# A minibinder against a strand and a helix of acylphosphatase

The target is an acylphosphatase from the PVC group of bacteria, a member of a family of small enzymes that split acyl phosphates. The binder is a 94-residue minibinder, changed by one swap or a few at a time, with each new design compared against the best design so far.

Target sequence: MKQLHVYFSGRVQGVGFRYMAKQASNRFSVSGWVRNLPDGRVELLAEGEETELNLFLIEIQDRMKHCIKSTEISRGPASGLYSLFEIAYAS

Starting binder sequence: QKKKPKVVEVDVEDLDFDFDEDEDPIAVFLRLEPKVAKYVEKLGAKALMVIGKVKLKGETYYFLFFYNKATGQHDAFITQDREDALAEARRRLQ

Predicted structure:
């Protein structure tokens, strides 16, 4: 079990990004969350087996590639804190 | 304890790495990442920042990889914007 922590920059808010990520997560064995940040980025945290995480990330990129300018990726061990994938809010 | 990472600029073509110009940048990143990690281990550094670039579908992408053996850090930053890549590199070197 691994963790993938991603920040997407570009025209990524107000374009259905979080809804798309939530829907895409149903096709993979991943848990975690996606949220908008006040600085205009989208933050995504996903946990699962490494192959599932990589396929999930590829799906997101494929669906949103015209909106994404920059992607920051951090990998690590899973926290085990999440049982499903959901839209979260930074407030 | 807070050591600056060594900066290594690598041409992706020098990593024995083959890619299709029509590939998605994330797909390229995911295949490139283990090659860079192997290269970093060969250098034996405790902390390293690797900077590379590729041209995909007529666009230039800058890849930054950040490795710290002591902390287990495995970070990347991928961008089409050269100034964003330079700013991120400077932020990481502080």
């Amino acid at each position: 079990m691994k963790q993938l922590h991603v920040y997407f920059s570009g025209r990524v808010q107000g374009v259905g990004f979080r809804y798309m990520a939530k829907q895409a997560s149903n096709r993979f064995s991943v848990s975690g969350w996606v949220r908008n940040l006040p600085d205009g980025r989208v933050e995504l945290l996903a946990e699962g087996e490494e192959t599932e995480l990589n396929l999930f990330l590829i799906e997101i990129q494929d669906r949103m590639k015209h909106c994404i300018k920059s992607t920051e990726i951090s990998r690590g061990p899973a926290s085990g804190l999440y049982s499903l994938f959901e839209i979260a809010y930074a407030s | 304890q807070k050591k600056k990472p060594k900066v290594v600029e690598v041409d992706v073509e020098d990593l024995d790495f083959d890619f299709d110009e029509d590939e998605d940048p994330i797909a390229v990143f995911l295949r490139l990442e283990p090659k860079v990690a192997k290269y970093v281990e060969k250098l034996g550094a405790k902390a390293l920042m690797v900077i590379g670039k590729v041209k995909l579908k007529g666009e230039t992408y800058y890849f930054l990889f950040f490795y710290n053996k002591a902390t287990g850090q495995h970070d990347a930053f991928i961008t089409q914007d050269r100034e964003d890549a330079l700013a991120e590199a400077r932020r990481r070197l502080q």

Every structure, contact and binding effect described here is computed; none has been measured in a laboratory.

## The site and the starting interface

The binder meets two neighbouring surfaces of the target. One is a strand, running from Lys69 to Arg75. The other is a helix, whose residues Asn54, Leu57, Ile58, Gln61, Asp62 and Lys65 face the binder.

The binder's strand 4 lines up beside the target's strand. In the starting model, the backbones of the binder's His74, Ala76, Ile78 and Gln80 hydrogen-bond with the backbones of the target's Arg75, Ile73, Thr71 and Lys69, in that order. The numbers climb on one side as they fall on the other, so the two strands run in opposite directions. Between these positions, the binder's Phe77 rests against the target's Ser70 and Glu72, and its Thr79 hydrogen-bonds to Ser70.

The binder's helix 1 covers the target's helix with greasy side chains: Ile26 touches Leu57, Ile58 and Gln61, while Leu30 touches Asn54 and Ile58. Charge pairs frame the site. The binder's Glu33 pairs with the target's Arg75, its Asp81 and Asp84 with Lys69, and its Arg92 with Glu72. Two spots look less comfortable: the binder's Lys57 sits near the target's Lys65, and its Glu88 near Glu72, like charge beside like charge.

## Glutamine 80 to isoleucine

Position 80 is in the loop just after the binder's strand 4. Once glutamine 80 becomes isoleucine, the binder is predicted to grip the target more tightly than the starting design does. The backbone hydrogen bond with the target's Lys69 is there before and after. What is new is the side chain, which now lies against Lys69. Isoleucine is greasy where glutamine is polar, so it probably suits the long carbon chain of that lysine better. This swap is carried forward.

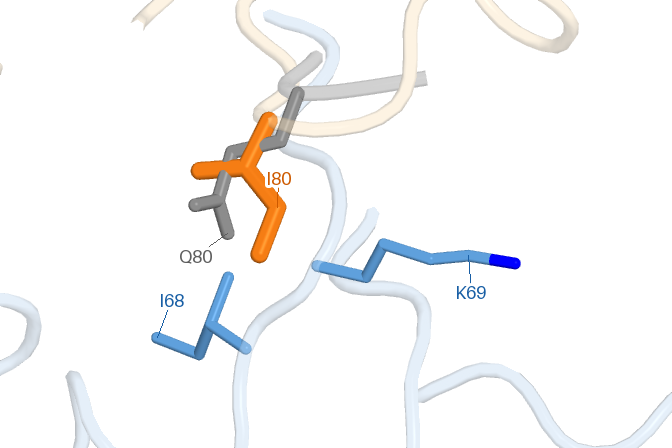
Isoleucine 80 replacing glutamine in the binder, with the target's Ile68 and Lys69; the old side chain is gray, the new one orange and the target's residues blue. Throughout, dashed lines are the polar contacts of just the one model drawn; the text follows the consensus of the predictions, so the two can differ.

## Isoleucine 78 to leucine

Isoleucine 78 is in the binder's strand 4, opposite the target's Thr71. Swapping it to leucine is expected to lower affinity for the target. The backbone hydrogen bond with Thr71 survives, and no other listed contact changes, so the contacts don't account for the drop. Leucine is the same size as isoleucine but branches at a different point, and that difference in shape may matter here. The best design so far keeps isoleucine.

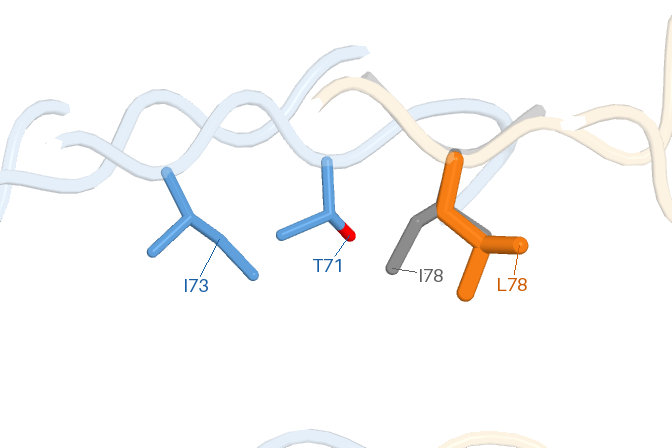
Leucine 78 replacing isoleucine in the binder, beside the target's Thr71 and Ile73.

## Arginine 92 to isoleucine

Arginine 92 is on the binder's helix 2, where it forms a salt bridge with the target's Glu72. When isoleucine takes its place in the best design so far, predicted binding declines. The new side chain finds no lasting partner on the target. Isoleucine carries no charge, so the likely reason is simply the lost pairing with Glu72. The swap is dropped and arginine stays.

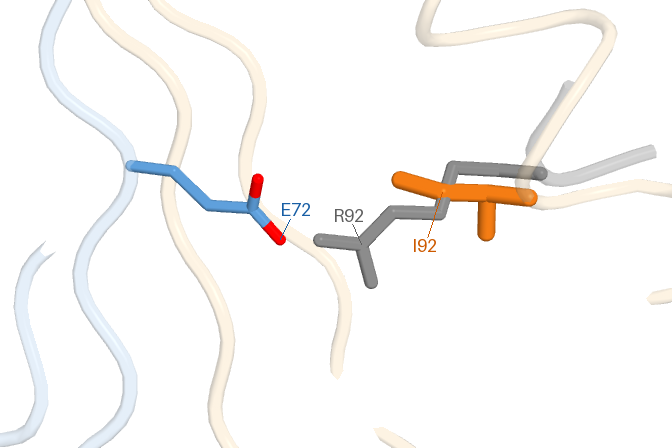
Isoleucine 92 replacing arginine in the binder, near the target's Glu72.

## Aspartate 24 to asparagine

Position 24 is in the loop leading into the binder's helix 1. Per the run, swapping aspartate 24 to asparagine appears to boost predicted binding. The aspartate sat close to the target's Asp62, negative beside negative. The asparagine hydrogen-bonds to Asp62 and to the backbone of Ile58, and rests against Ile58 and Gln61. Next door, the binder's Ala27 also comes to touch Ile58. Removing a negative charge that faced another probably helps. Asparagine 24 joins the best design so far.

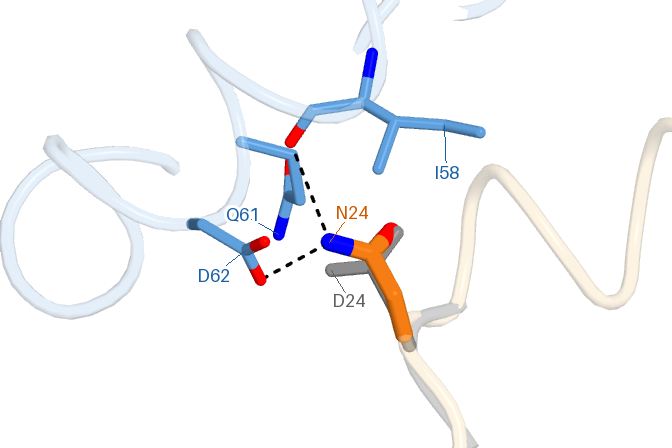
Asparagine 24 replacing aspartate in the binder, with the target's Ile58, Gln61 and Asp62.

## Aspartate 81 to tryptophan

Aspartate 81 follows isoleucine 80 in the loop and lies against the target's Lys69. As a variant of the best design so far, the one with tryptophan 81 is predicted to be a far weaker binder of the target. Tryptophan still touches Lys69, so contact alone doesn't make up for the swap. It is large and uncharged, and the probable cost is the negative charge that sat beside a positive lysine. Aspartate is kept.

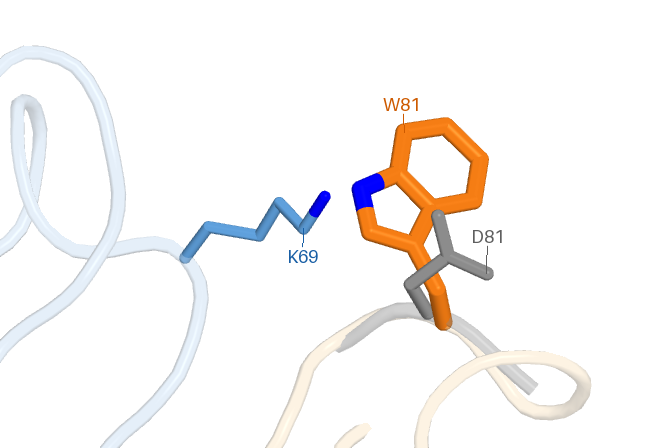
Tryptophan 81 replacing aspartate in the binder, against the target's Lys69.

## Asparagine 24 to tyrosine, isoleucine 26 to methionine and isoleucine 78 to threonine

This design makes three swaps: one in the loop before helix 1, one on helix 1 and one in strand 4. Once they are made together, the binder is predicted to grip the target about as tightly as the best design so far does. Tyrosine 24 touches Asp62 but gives up asparagine's hydrogen bonds. Methionine 26 keeps Leu57, Ile58 and Gln61 and adds the target's Thr71 and Ile73. Threonine 78 keeps the backbone bond with Thr71. Gains and losses may cancel, but the three effects can't be separated. None of the swaps is carried forward.

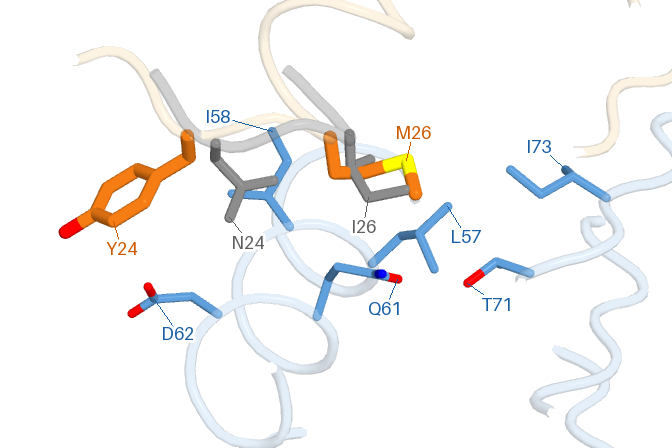
Tyrosine 24 and methionine 26 in the binder, with the target's Leu57, Ile58, Gln61, Asp62, Thr71 and Ile73.

## Histidine 74 to methionine

Histidine 74 is near the start of the binder's strand 4, at the Arg75 end of the target's strand. Swapping it to methionine is expected to raise affinity for the target. The contacts say little about why. Histidine only grazed Ile73, Ser74 and Arg75, and methionine grazes Arg75 alone. Nearby, the binder's Phe29 gains contact with Arg75 while Ala27 loses Ile58. Methionine 74 is carried forward, its benefit unexplained.

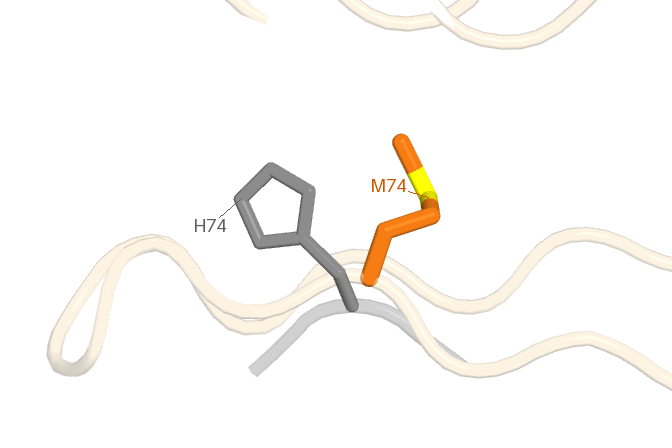
Methionine 74 replacing histidine in the binder, with no target residue close enough to be drawn.

## Isoleucine 26 to methionine, glutamine 73 to glutamate and aspartate 75 to serine

Methionine 26 returns here, now with two swaps in strand 4. When all three are introduced into the best design so far, predicted binding improves. Methionine 26 again reaches Thr71 and Ile73 as well as the target's helix, perhaps because its side chain is long and flexible. Serine 75 still touches Ser74, while glutamate 73 has no lasting contact. The backbone of Met74 regains a hydrogen bond with Arg75, though Phe29 loses its contacts with Ile73 and Arg75. The gain belongs to the set, and all three swaps are kept.

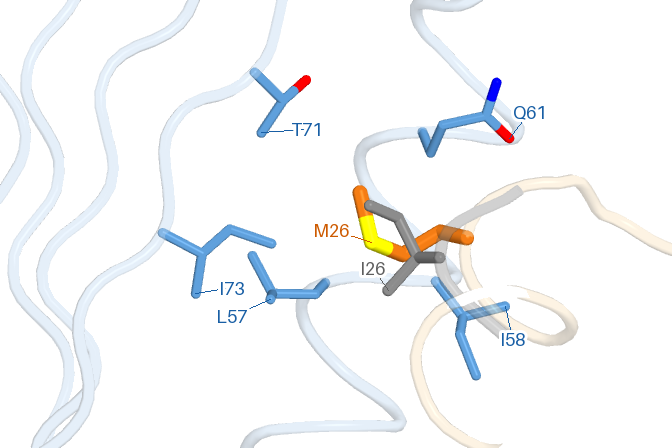
Methionine 26 replacing isoleucine in the binder, with the target's Leu57, Ile58, Gln61, Thr71 and Ile73.

## Proline 5 to lysine

Proline 5 is in a loop near the start of the binder, away from the target. Per the run, swapping it to lysine appears to compromise predicted binding. Neither side chain touches the target. At the interface, Phe29 regains Ile73 while Met26 loses Thr71, a small trade that doesn't clearly explain the result. Proline stays.

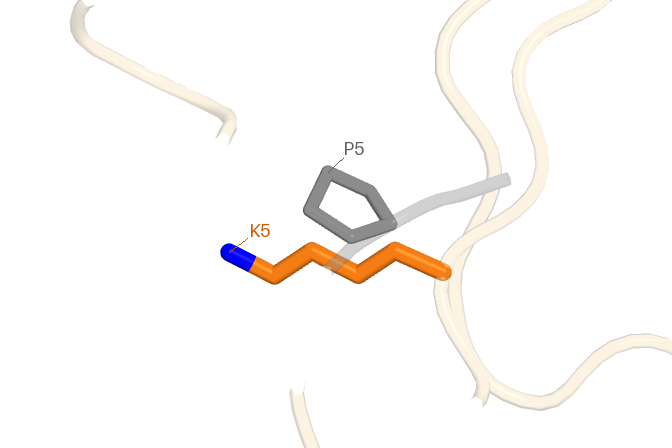
Lysine 5 replacing proline in the binder, with no target residue close enough to be drawn.

## Lysine 6 to glutamate

Lysine 6 is in the binder's strand 1, also clear of the target. As a variant of the best design so far, the design with glutamate 6 is predicted to be a weaker binder of the target. The swap turns a positive charge into a negative one, but no listed contact changes, so the cause remains open. Lysine is kept.

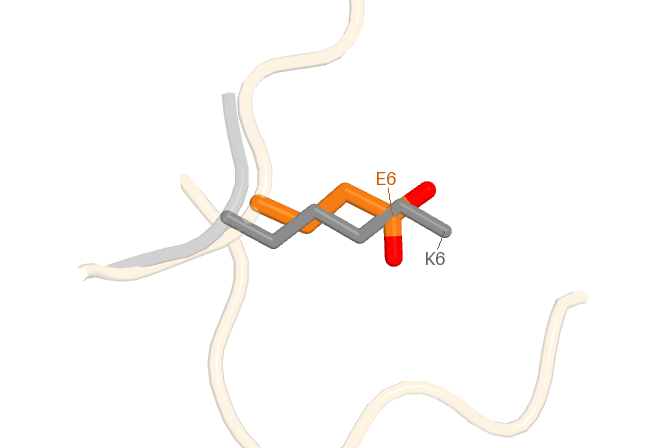
Glutamate 6 replacing lysine in the binder, with no target residue close enough to be drawn.

## Leucine 64 to alanine

Leucine 64 is in the binder's strand 3 and makes no lasting contact with the target. Once it becomes alanine, the binder is predicted to grip the target more loosely than the best design so far does. The contacts with the target offer no reason. Alanine is much smaller, so the swap may loosen packing within the binder itself. Leucine stays.

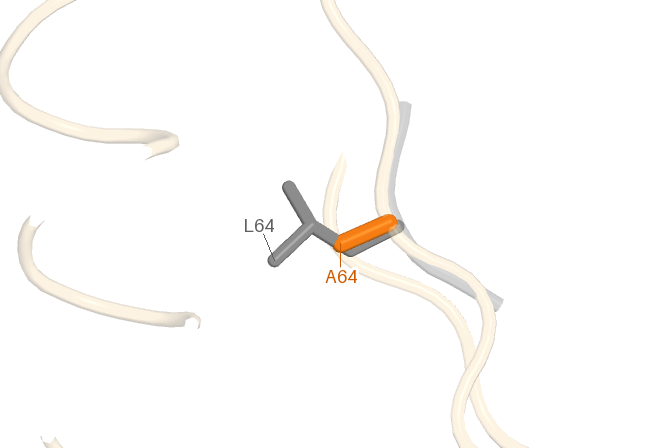
Alanine 64 replacing leucine in the binder, with no target residue close enough to be drawn.

## Phenylalanine 77 to isoleucine, isoleucine 78 to leucine and threonine 79 to serine

These three swaps are neighbours in strand 4. Together they are expected to lower affinity for the target. Isoleucine 77 still touches Glu72 but no longer Ser70, perhaps because it is smaller than phenylalanine. Leucine 78 keeps its backbone bond, and serine 79 keeps all of threonine's contacts with Lys69 and Ser70. Elsewhere, Met74 loses its backbone bond with Arg75, and Asp81 its salt bridge with Lys69. Leucine 78 also did poorly alone, but the blame can't be divided here. All three are dropped.

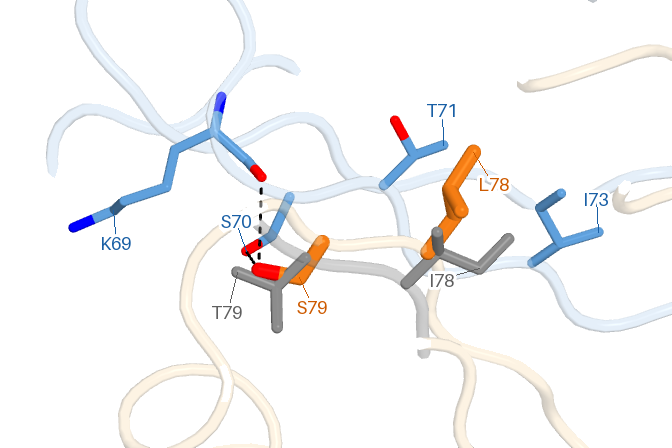
Leucine 78 and serine 79 in the binder, with the target's Lys69, Ser70, Thr71 and Ile73.

## Isoleucine 80 to leucine

This design revisits position 80, where isoleucine lies against the target's Lys69. When leucine replaces it in the best design so far, predicted binding declines. The backbone bond with Lys69 holds, but the side chain's contact with that lysine is gone. Both residues are equally greasy, so shape probably makes the difference. Isoleucine stays.

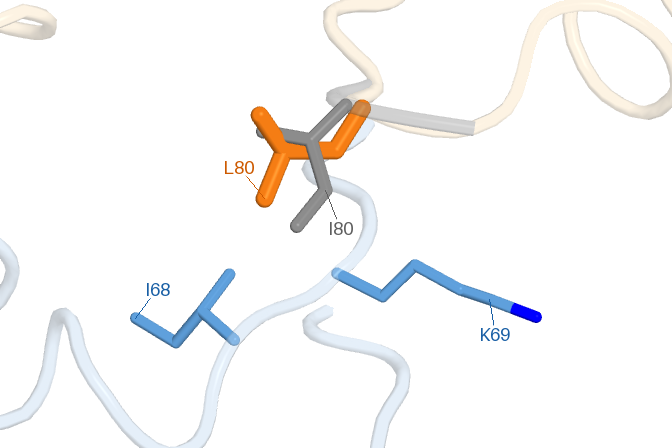
Leucine 80 replacing isoleucine in the binder, with the target's Ile68 and Lys69.

## Valine 10 to leucine, proline 34 to alanine and threonine 79 to serine

Valine 10 is in a loop and proline 34 on helix 1, both out of the target's reach; threonine 79 is in strand 4. Per the run, the three swaps together appear to boost predicted binding. Serine 79, smaller than threonine, keeps the hydrogen bonds to Ser70 and to the backbone of Lys69, and Met74 now rests against Arg75. The contacts don't show which swap matters. All three are carried forward.

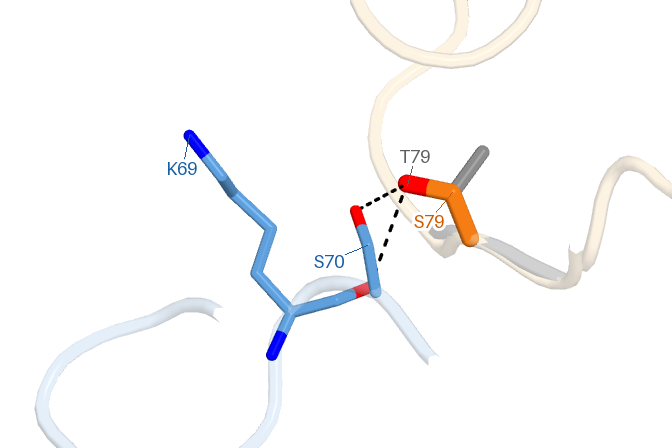
Serine 79 replacing threonine in the binder, with the target's Lys69 and Ser70.

## Alanine 76 to tyrosine

Alanine 76 is in the middle of strand 4, its backbone bonded to that of the target's Ile73. As a variant of the best design so far, the one with tyrosine 76 is predicted to be a far weaker binder of the target. The backbone bond remains, and the tyrosine even touches Ile73. Tyrosine is much bulkier than alanine, though, and is probably too large for this spot. Met26 also loses Thr71. Alanine is kept.

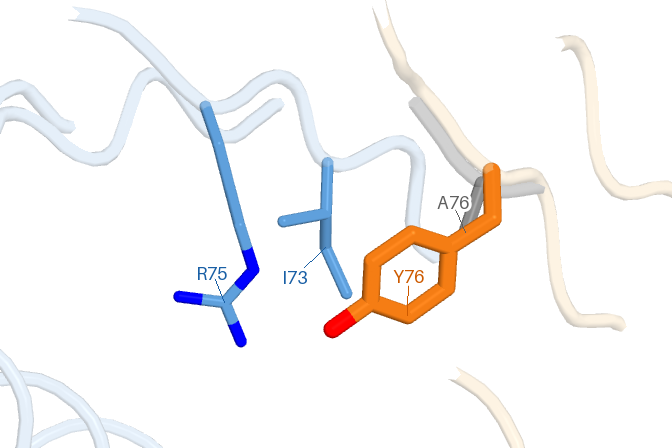
Tyrosine 76 replacing alanine in the binder, near the target's Ile73 and Arg75.

## Tyrosine 61 to tryptophan

Tyrosine 61 is in the binder's strand 3, at the margin of the site. Once it becomes tryptophan, the binder is predicted to grip the target about as tightly as the best design so far does. Either side chain only skims the target's Gln61. Both are large and aromatic, which may be why little changes. Around them, Asn24 trades its hydrogen bond to Gln61 for simple contact, and Pro25 moves off that residue. Tyrosine stays.

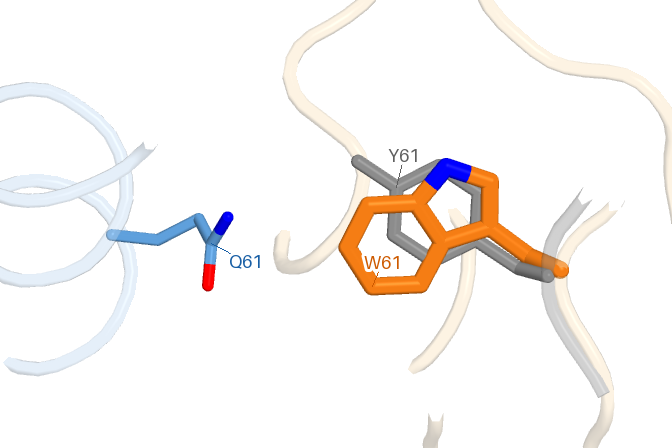
Tryptophan 61 replacing tyrosine in the binder, near the target's Gln61.

## Alanine 76 to glycine

Position 76 comes up again, this time with a smaller residue. Swapping alanine 76 to glycine is expected to lower affinity for the target. The backbone bond with Ile73 persists, and Phe29 and Glu33 gain contact with Ile73 and Arg75, while Met74 loses its contact with Arg75. Glycine has no side chain and is more flexible, which may make the strand less steady. Alanine remains.

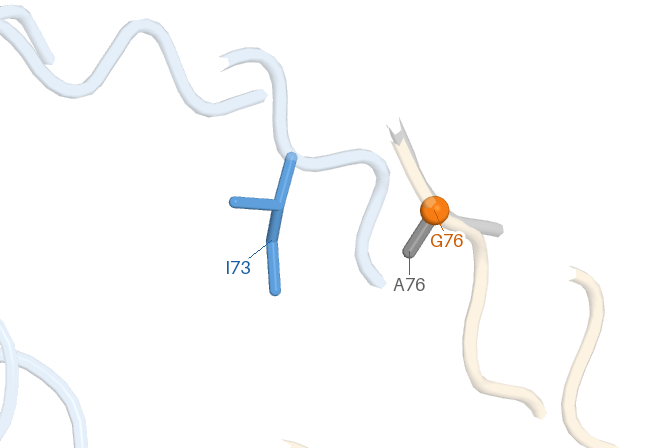
Glycine 76 replacing alanine in the binder, beside the target's Ile73.

## Alanine 37 to lysine, tyrosine 61 to tryptophan and isoleucine 78 to leucine

Alanine 37 is on helix 1, away from the target; the other two swaps have appeared before. When all three are introduced into the best design so far, predicted binding declines. Lysine 37 touches nothing on the target, tryptophan 61 skims Gln61 and Lys69, and leucine 78 keeps its backbone bond with Thr71. Leucine 78 also did worse alone and tryptophan 61 alone changed little, but lysine 37 was never tried by itself, so its share is unknown. None is kept.

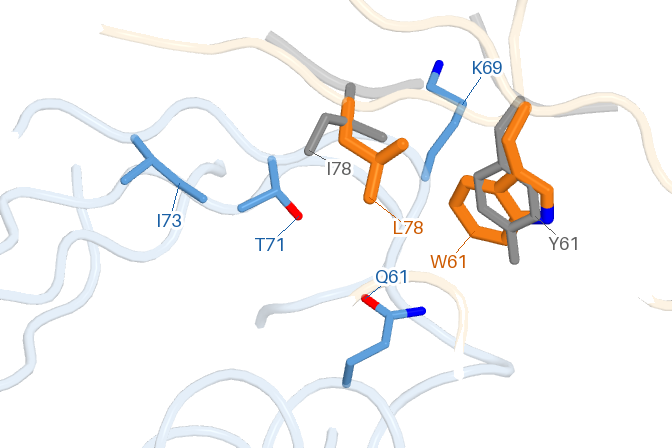
Tryptophan 61 and leucine 78 in the binder, with the target's Gln61, Lys69, Thr71 and Ile73.

## The best design overall

The best design overall is the one completed by leucine 10, alanine 34 and serine 79. It also carries asparagine 24, methionine 26, glutamate 73, methionine 74, serine 75 and isoleucine 80, and is predicted to bind far better than the starting design.

Final binder sequence: QKKKPKVVELDVEDLDFDFDEDENPMAVFLRLEAKVAKYVEKLGAKALMVIGKVKLKGETYYFLFFYNKATGEMSAFISIDREDALAEARRRLQ

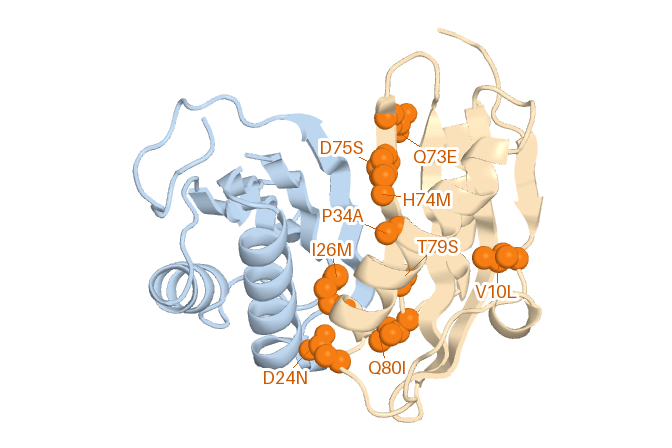
The whole final complex, target in pale blue and binder in pale orange, with the side chains that differ from the start as orange spheres.

## What this target wants from a binder

The predictions favor a binder strand laid along the target's residues 69 to 75, with backbone hydrogen bonds from positions 74, 76, 78 and 80. Keeping those bonds isn't enough, because the side chains matter too. Position 76 favors alanine over both tyrosine and glycine. Position 78 favors isoleucine over leucine, while threonine there was tried only in a mixed set that came out level. At position 80, isoleucine against Lys69 is favored over glutamine and leucine.

Charge should answer charge. The predictions favor a negative residue at 81 beside the target's Lys69 and a positive one at 92 beside Glu72. Near Asp62, position 24 favors neutral asparagine over aspartate.

On the target's helix, position 26 wants a greasy side chain. Methionine reaches further than isoleucine, but it was only tested alongside other swaps, as was serine at 79. Methionine at 74 is favored over histidine, for reasons the contacts leave unclear.

Finally, residues far from the target deserve care: changes at 5, 6 and 64 all lowered predicted binding without touching it.